A helical minibinder against a Streptomyces immunity protein 35 domain

The binder covered a target surface built mostly of loops, edged by helices and a little strand, where exposed aromatic side chains lay among charged ones. The target was an immunity protein 35 domain-containing protein from Streptomyces, and the binder had 80 residues.

Target sequence: MLDRKEAQELAARYLDEQSRSWPSNDVRLILESCFIDGDRFIGPFNTIRFLDHDDEMERIAGNYPVCVDLKTGECGFITRAEADDFMDRGLF

Starting binder: MSIEEKYEDIIEKLRKKIRKLKKEGKLNKETAKEIYEEVEENVGGDEQILNVVIQSLINSLDPEEKREFIKLLNEAFPFV

Computed backbone of the complex, before any changes:
């Protein structure tokens, strides 16, 4: 199983790869908001402009966190149903 | 064809809707959430396309509409 550090590195790499085509593409994980739920690493993210420079006009919204399967290393984004579950459980 | 070009009609429709809601004093968390959900339905649940289309919609708004819509969406979907 991947440890937290390994999963975080995979999530960051996946986010960089996926975000290259986005209108707001200068993004990073919010390290203090990352968490593990069961066998998955969950990595919320936003723009560097918002996170590091307080630029609210560059804040993206409704962006589902990155997830990494700790058993396989498979990366993706959580679904709306999963995001709703996390919200219901107070993990956001 | 870019994702933005493919979804330009829904983006323009919703930009106008946001403007109308704000003018009428009806732009709030619930109506912002409904707009987001209309995009979700149009993109068929593809999270990558959803991110692009939502970002494009937000970028199409004038500064005051953009600031308010970003705030309301983050209240509805507090992923940060």
């Amino acid at each position: 199983m991947l440890d937290r550090k390994e999963a975080q590195e995979l999530a960051a790499r996946y986010l960089d790869e996926q975000s290259r085509s986005w209108p707001s593409n200068d993004v990073r994980l919010i390290l203090e908001s990352c968490f593990i739920d069961g066998d998955r690493f969950i990595g919320p993210f936003n723009t560097i402009r918002f996170l590091d420079h307080d630029d609210e006009m560059e804040r993206i919204a409704g962006n589902y966190p990155v997830c990494v399967d700790l058993k396989t290393g498979e990366c993706g984004f959580i679904t709306r149903a999963e995001a709703d579950d996390f919200m219901d459980r107070g993990l956001f | 064809m870019s994702i933005e070009e493919k979804y330009e009609d829904i983006i323009e429709k919703l930009r106008k809707k946001i403007r109308k809601l704000k003018k009428e004093g009806k732009l709030n968390k619930e109506t912002a959430k409904e707009i987001y959900e209309e995009v979700e339905e149009n993109v068929g649940g593809d999270e990558q396309i959803l991110n692009v289309v939502i970002q494009s919609l937000i970028n199409s708004l004038d500064p005051e509409e953009k600031r308010e819509f970003i705030k309301l969406l983050n209240e509805a979907f507090p992923f940060v």

All structures and binding outcomes here were computed, and none has been measured. Each variant was built on the baseline, the best design up to that point, and compared with it. Replacements always refer to the binder.

1. The Gln48Met+Arg67Phe variant was predicted to keep the strength of the baseline. On helix 3, Met48 gave up the glutamine's hydrogen bonds to target Gln18 but packed against Gln18 and Trp22. On helix 4, Phe67 retained the contact with target Met57 and added Glu56. New packing may have offset the lost hydrogen bonds, and the starting design stayed as baseline.

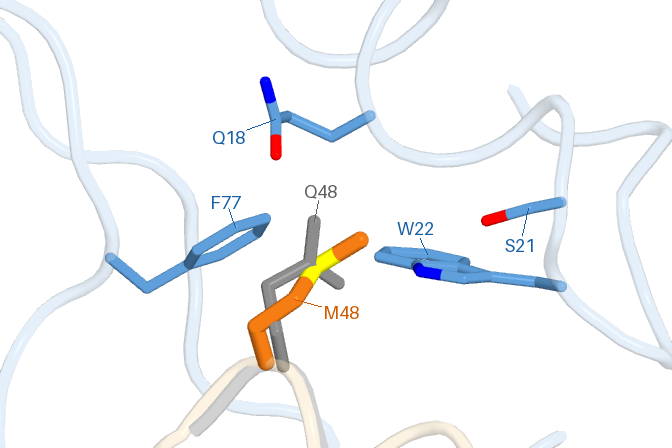
Gln48Met near target Gln18, Ser21, Trp22 and Phe77, with the old side chain gray, the new one orange and target residues blue. Only one of the repeated predictions is pictured each time, with dashes for its possible hydrogen bonds; the discussion ignores those that don't recur across predictions.

2. Predicted binding for Asn51Glu+Lys66Asp was far weaker than for the baseline. Asn51 had rested against target Trp22 and Asn63, and Lys66 had hydrogen-bonded to the backbone of target Met57. No reliable pose emerged, though added negative charge plausibly suited this acidic target poorly.

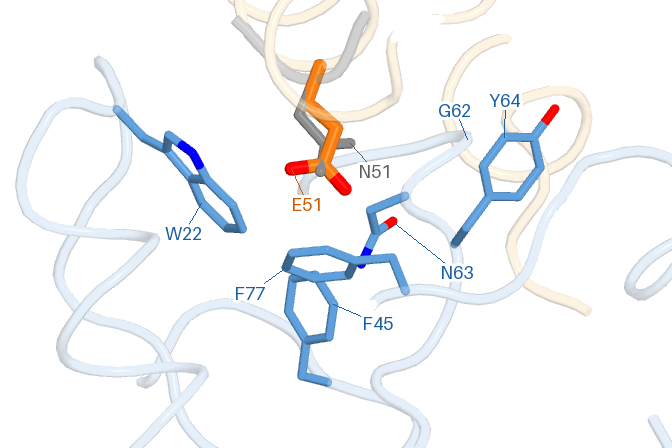
Asn51Glu, laid onto the earlier design's pose, near target Trp22, Asn63 and Tyr64.

3. With Glu47Leu+Leu50Tyr+Phe79Val, the modelled binder gripped the target much worse. Phe79, in the binder's tail, had nestled among target residues including Tyr64, Pro65, Ala83, Met87 and Phe92; valine reached only Phe92. Leu47 kept its predecessor's packing, while Tyr50 took over binder Tyr36's hydrogen bond to the target's Gly62 backbone. Emptying the hydrophobic site seemed the likeliest cost.

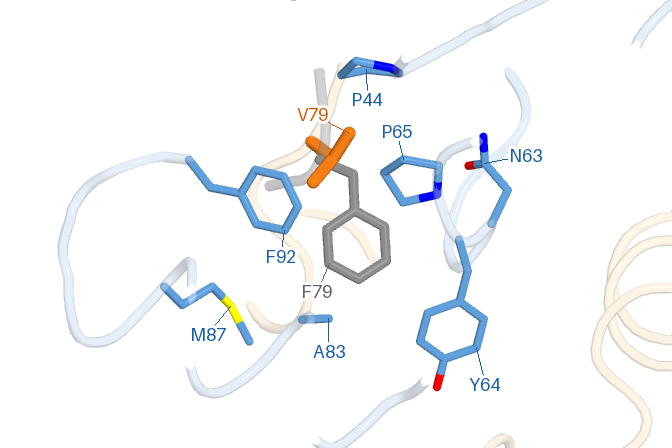
Phe79Val among target Tyr64, Pro65, Ala83, Met87 and Phe92.

4. The computed effect of Glu40Leu+Gln55Arg on binding was strongly detrimental. Glu40, on helix 2, had made a salt bridge to target Arg80 and a hydrogen bond to Tyr64, both impossible for leucine. Gln55, on helix 3, had hydrogen-bonded to the target's Ser24 backbone. The variant could not be placed with confidence, and either replacement might have been responsible.

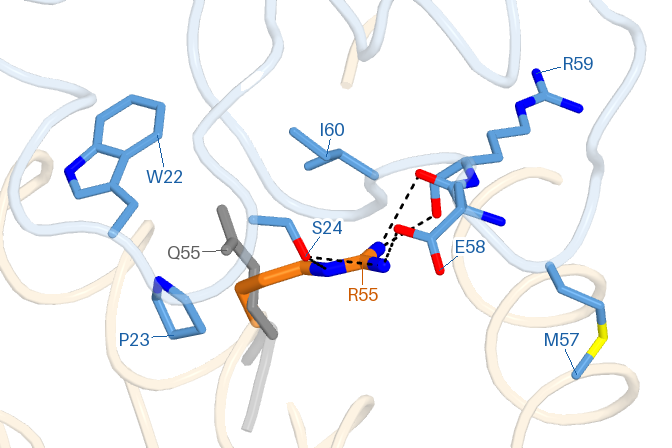
Gln55Arg near target Trp22, Pro23, Ser24 and Ile60.

5. Glu4Arg+Phe77Val+Pro78Ser made a looser binder in the prediction. Position 4, on helix 1, hardly met the target either way. In the tail, Phe77 had lain against target Arg80 and Pro78 against Met87, whereas their replacements only grazed the surface. Binder Phe79 also left target Pro65, suggesting a less well seated tail.

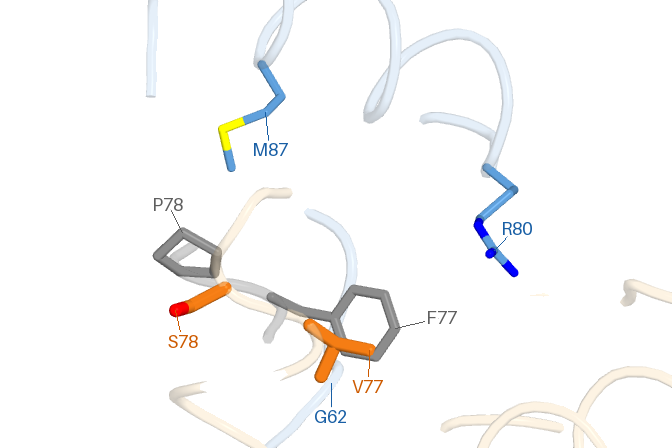
Phe77Val+Pro78Ser near target Gly62, Arg80 and Met87.

6. Leu50Met+Asn51Gly was evaluated for binding, and the computed call was unfavorable. Met50 packed on target Tyr64 as leucine had, but Gly51 had no side chain to offer Trp22 and Asn63. Glycine also tends to destabilize a helix, which may have added to the cost.

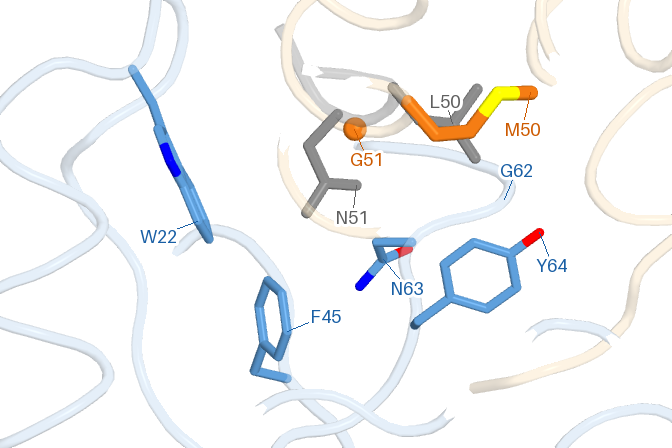
Leu50Met+Asn51Gly near target Trp22, Asn63 and Tyr64.

7. The interaction made by Glu37Pro+Phe77Val was expected to lose much of its strength. Both original residues had engaged target Arg80, Glu37 through a salt bridge and Phe77 through packing. There was no trustworthy pose to inspect, but proline would remove that charge and probably distort helix 2.

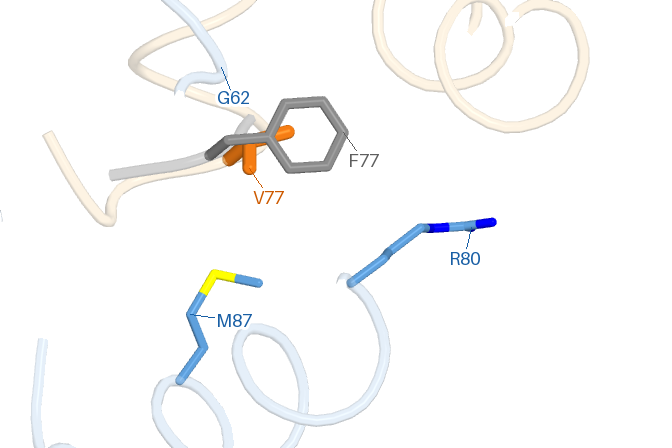
Phe77Val near target Gly62, Arg80 and Met87.

8. Binding strength for Tyr36Phe+Ser56Thr was computed to be higher than for the baseline. Phe36, on helix 2, lost the tyrosine's hydrogen bonds to target Gly62 and Tyr64 but packed against both, so the hydroxyl appeared dispensable. Thr56 only brushed target Pro23, as serine had. The contacts did not readily explain the gain. This variant became the baseline.

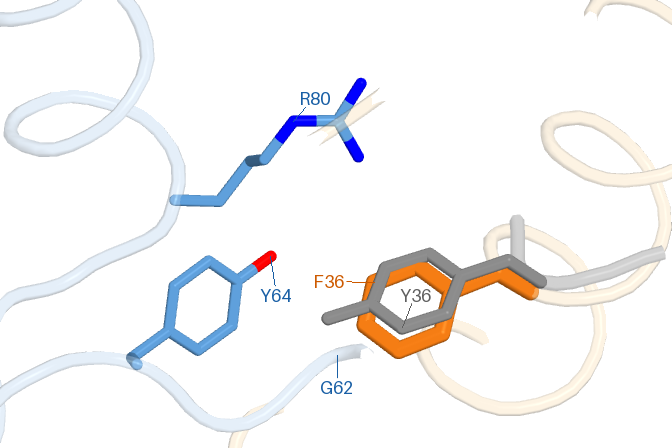
Tyr36Phe beside target Gly62, Tyr64 and Arg80.

9. With Gln48Tyr+Ile70Ala, the predicted grip was far poorer. Tyr48 still packed on target Gln18 and Trp22, but lost the hydrogen bonds that Gln48 made to them and Ser21 in this baseline. On helix 4, Ala70 scarcely reached target Arg59, where isoleucine had packed. Since Met48 had been tolerated without such bonds, the bulky ring or the gap at 70 seemed more suspect.

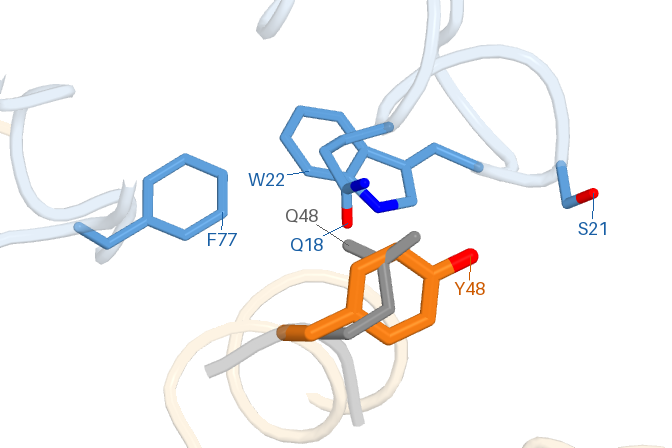
Gln48Tyr near target Gln18, Ser21 and Trp22.

10. The modelled effect of Glu40Leu+Lys66Phe+Ile70Met was severely detrimental, and no dependable pose was found. Leucine again removed Glu40's polar links to target Tyr64 and Arg80, while the other replacements altered the helix 4 face that had met target Met57 and Arg59. The recurrence pointed toward Glu40 without isolating it.

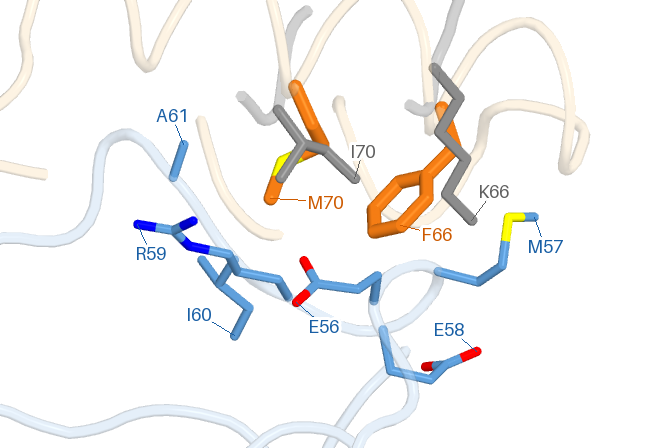
Lys66Phe+Ile70Met near target Met57, Arg59 and Ala61.

11. Ile70Val+Phe77Leu was predicted to make a tighter binder. Val70 preserved the packing on target Arg59, while Leu77 largely withdrew from target Arg80 and Met87, so an aromatic ring there appeared unnecessary. Binder Asn74 gained a hydrogen bond to the target's Ile60 backbone, perhaps because helix 4 settled differently. Both replacements were carried forward.

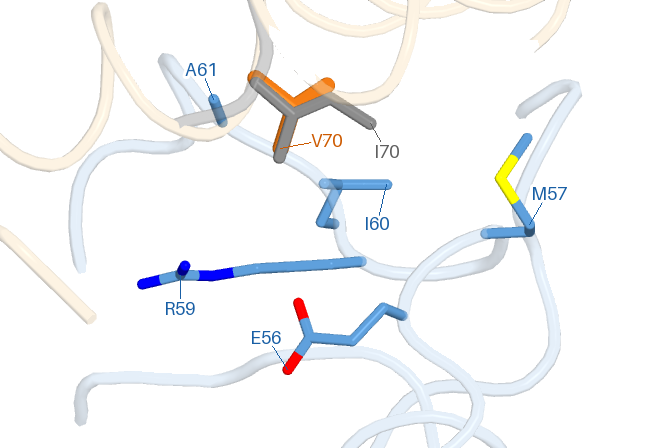
Ile70Val beside target Arg59, Ile60 and Ala61.

12. For Gln48Asn+Asn59Lys+Asn74His, the computed verdict was favorable. The shorter Asn48 let go of target Gln18 but kept a hydrogen bond to Trp22. Lys59, on helix 3, packed on target Pro23 and Ser24, which asparagine had only skimmed, and formed a salt bridge with target Glu58. His74 preserved the asparagine's contacts and added a hydrogen bond to target Arg59. The new polar links may have helped, and all three replacements entered the baseline.

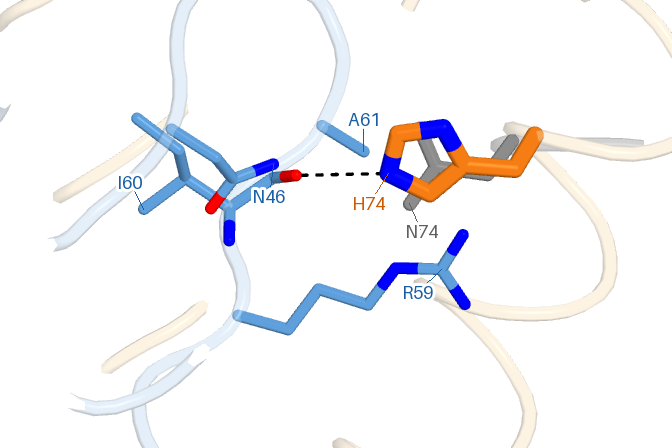
Asn74His near target Arg59, Ile60 and Ala61.

13. The Gln55Tyr+Phe79Arg variant lost a great deal of predicted strength. Tyr55 exchanged the hydrogen bond to the target's Ser24 backbone for one to Asn25. Arg79 retained only target Phe92 among the phenylalanine's partners, consistent with a charged side chain being ill suited to that largely nonpolar site.

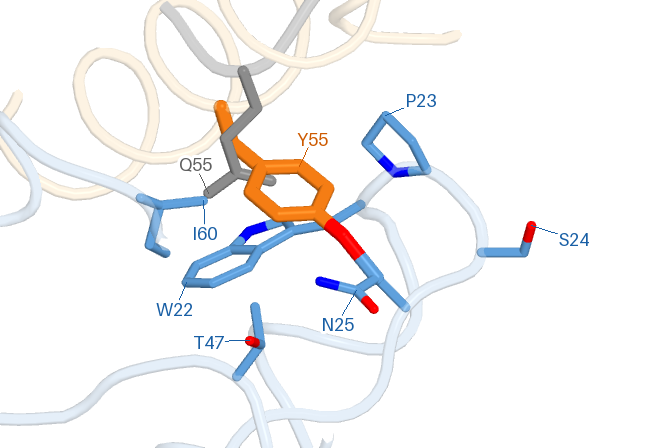
Gln55Tyr near target Trp22, Pro23, Ser24 and Asn25.

14. Modelled binding for Asn51Leu+Gln55Tyr+Arg67Tyr fell far below the baseline. Leu51 extended its packing from target Trp22 to Phe45 and Asn63, and Tyr67 shifted from target Met57 to Glu56. Tyr55 hydrogen-bonded to target Ser24, though no longer to its backbone. As in the previous variant, binder Val52 left target Pro23 and binder Lys59 left Ser24, suggesting that the ring pushed helix 3 away from this loop.

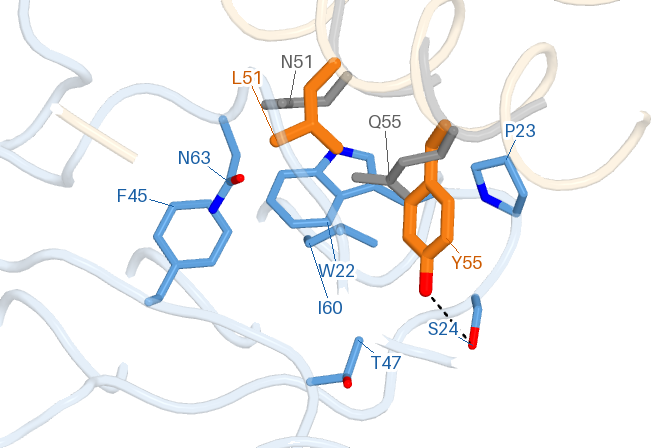
Asn51Leu+Gln55Tyr near target Trp22, Pro23, Ser24, Phe45 and Asn63.

15. With Ile58Leu+Lys59Val+Val80Asn, the binder was expected to grip about as well as before. Leu58 moved from target Ala61 to Ile60, and Val59 lost the salt bridge to target Glu58. The terminal Asn80 traded a backbone hydrogen bond with target Gly62 for bonds to Asn46 and Asn63. Gains and losses may have cancelled, and the baseline was unchanged.

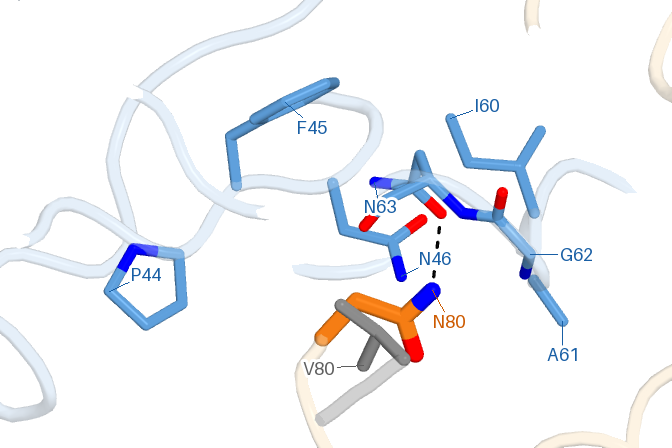
Val80Asn near target Asn46, Gly62 and Asn63.

16. The predicted effect of Asn48Leu+Leu50Phe+Val70Glu was heavily detrimental. Leu48 could not hydrogen-bond to target Trp22, and binder Val52 lost both Trp22 and Pro23. Phe50 added target Gly62 to its Tyr64 contact, while binder Glu47 lost Tyr64. Glu70 packed on target Ala61 and formed no salt bridge with Arg59, so its charge apparently went unrewarded.

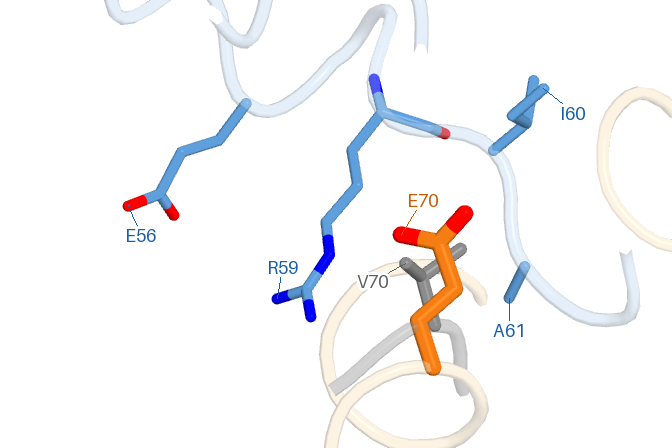
Val70Glu near target Glu56, Arg59 and Ala61.

17. Val70Trp+His74Ile gave a much looser binder in the calculation. Trp70 spread across target Arg59, Ile60 and Ala61, but Ile74 could not reproduce the histidine's hydrogen bonds to Arg59 and the Ile60 backbone. Binder Leu73 also lost target Ala61. The larger ring seemed a poor substitute for a close polar fit.

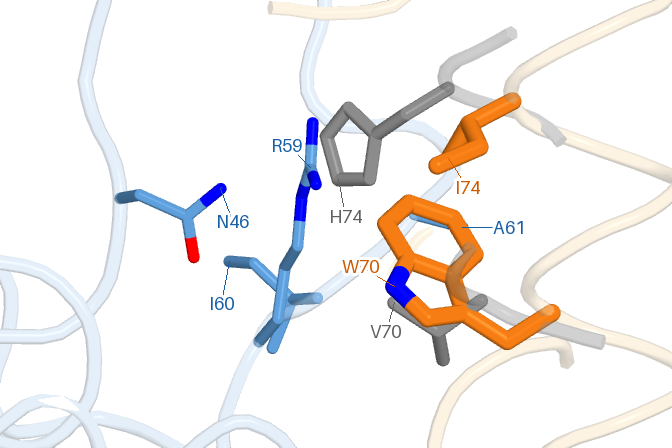
Val70Trp+His74Ile near target Arg59, Ile60 and Ala61.

18. The computed call on Val70Thr+Phe79Tyr was unfavorable. Tyr79 kept the phenylalanine's packing and added hydrogen bonds to target Arg80 and Asp84, while Thr70 moved from target Arg59 to Ala61. The contacts alone did not account for the decline, although taking either hydroxyl out of water could have cost more than it returned.

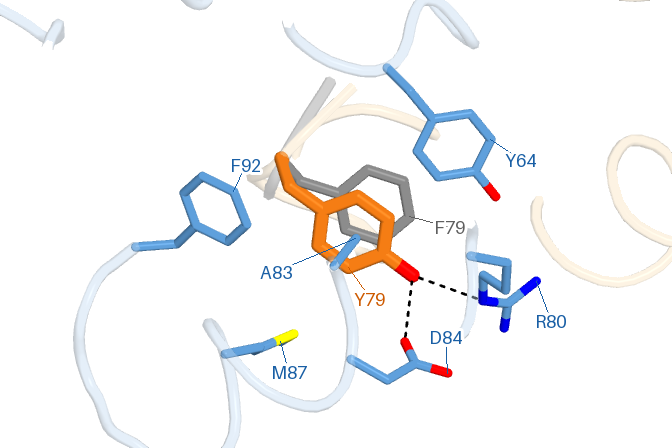
Phe79Tyr among target Tyr64, Arg80, Asp84, Met87 and Phe92.

19. The Val52Ser+Leu73Phe variant was predicted to lose considerable strength. Val52, on helix 3, had packed against target Trp22 and Pro23, which the small, polar serine hardly reached. Phe73, on helix 4, kept target Ala61 and added Gly62. Lost hydrophobic cover was a plausible cause, though crowding by the ring could not be excluded.

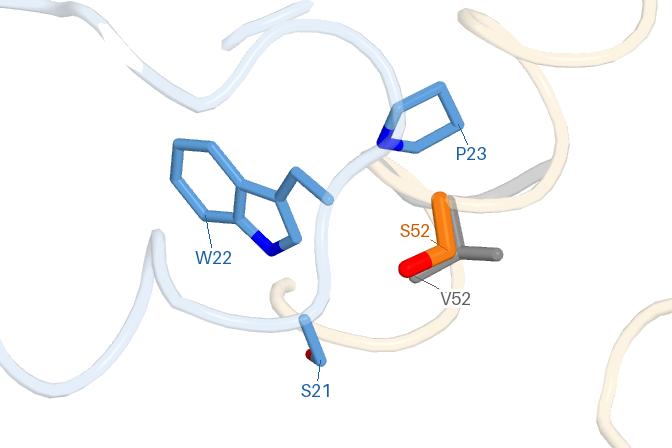
Val52Ser near target Ser21, Trp22 and Pro23.

The best design was variant 12, carrying Tyr36Phe+Gln48Asn+Ser56Thr+Asn59Lys+Ile70Val+Asn74His+Phe77Leu. It had a confidently modelled interface and was predicted to bind far better than the starting design.

Final binder: MSIEEKYEDIIEKLRKKIRKLKKEGKLNKETAKEIFEEVEENVGGDENILNVVIQTLIKSLDPEEKREFVKLLHEALPFV

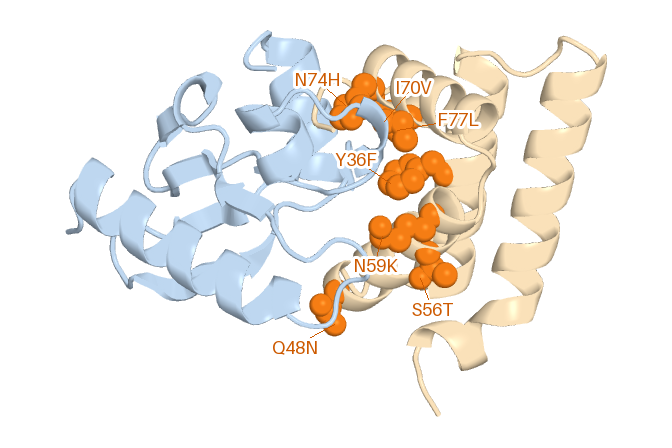
The final complex, with the target pale blue, the binder pale orange and side chains that differ from the start as orange spheres.

Because replacements always came in groups, the preference at any one position remained an inference. On helix 2, the predictions favored Phe36 against target Gly62 and Tyr64, with glutamates at 37 and 40 facing target Arg80. On helix 3, they favored Leu50 on target Tyr64, and Asn48, Asn51, Val52 and Gln55 fitted around the target's Trp22 to Ser24 loop. Lys59 suited target Glu58 but did not appear essential. Along target Arg59 to Ala61, they favored a compact hydrophobic residue at binder position 70, leucine at 73 and a hydrogen-bonding residue such as histidine at 74. In the tail, they favored Phe79 filling the site lined by target Tyr64, Ala83, Met87 and Phe92.

The predictions disfavored designs that removed the acids at 37 or 40, put proline or glycine into the contacting helices, or shrank or charged the side chain at 79. Designs with aromatic rings at 48, 50, 55, 70 or 73 also fared poorly, even when those rings reached more of the target.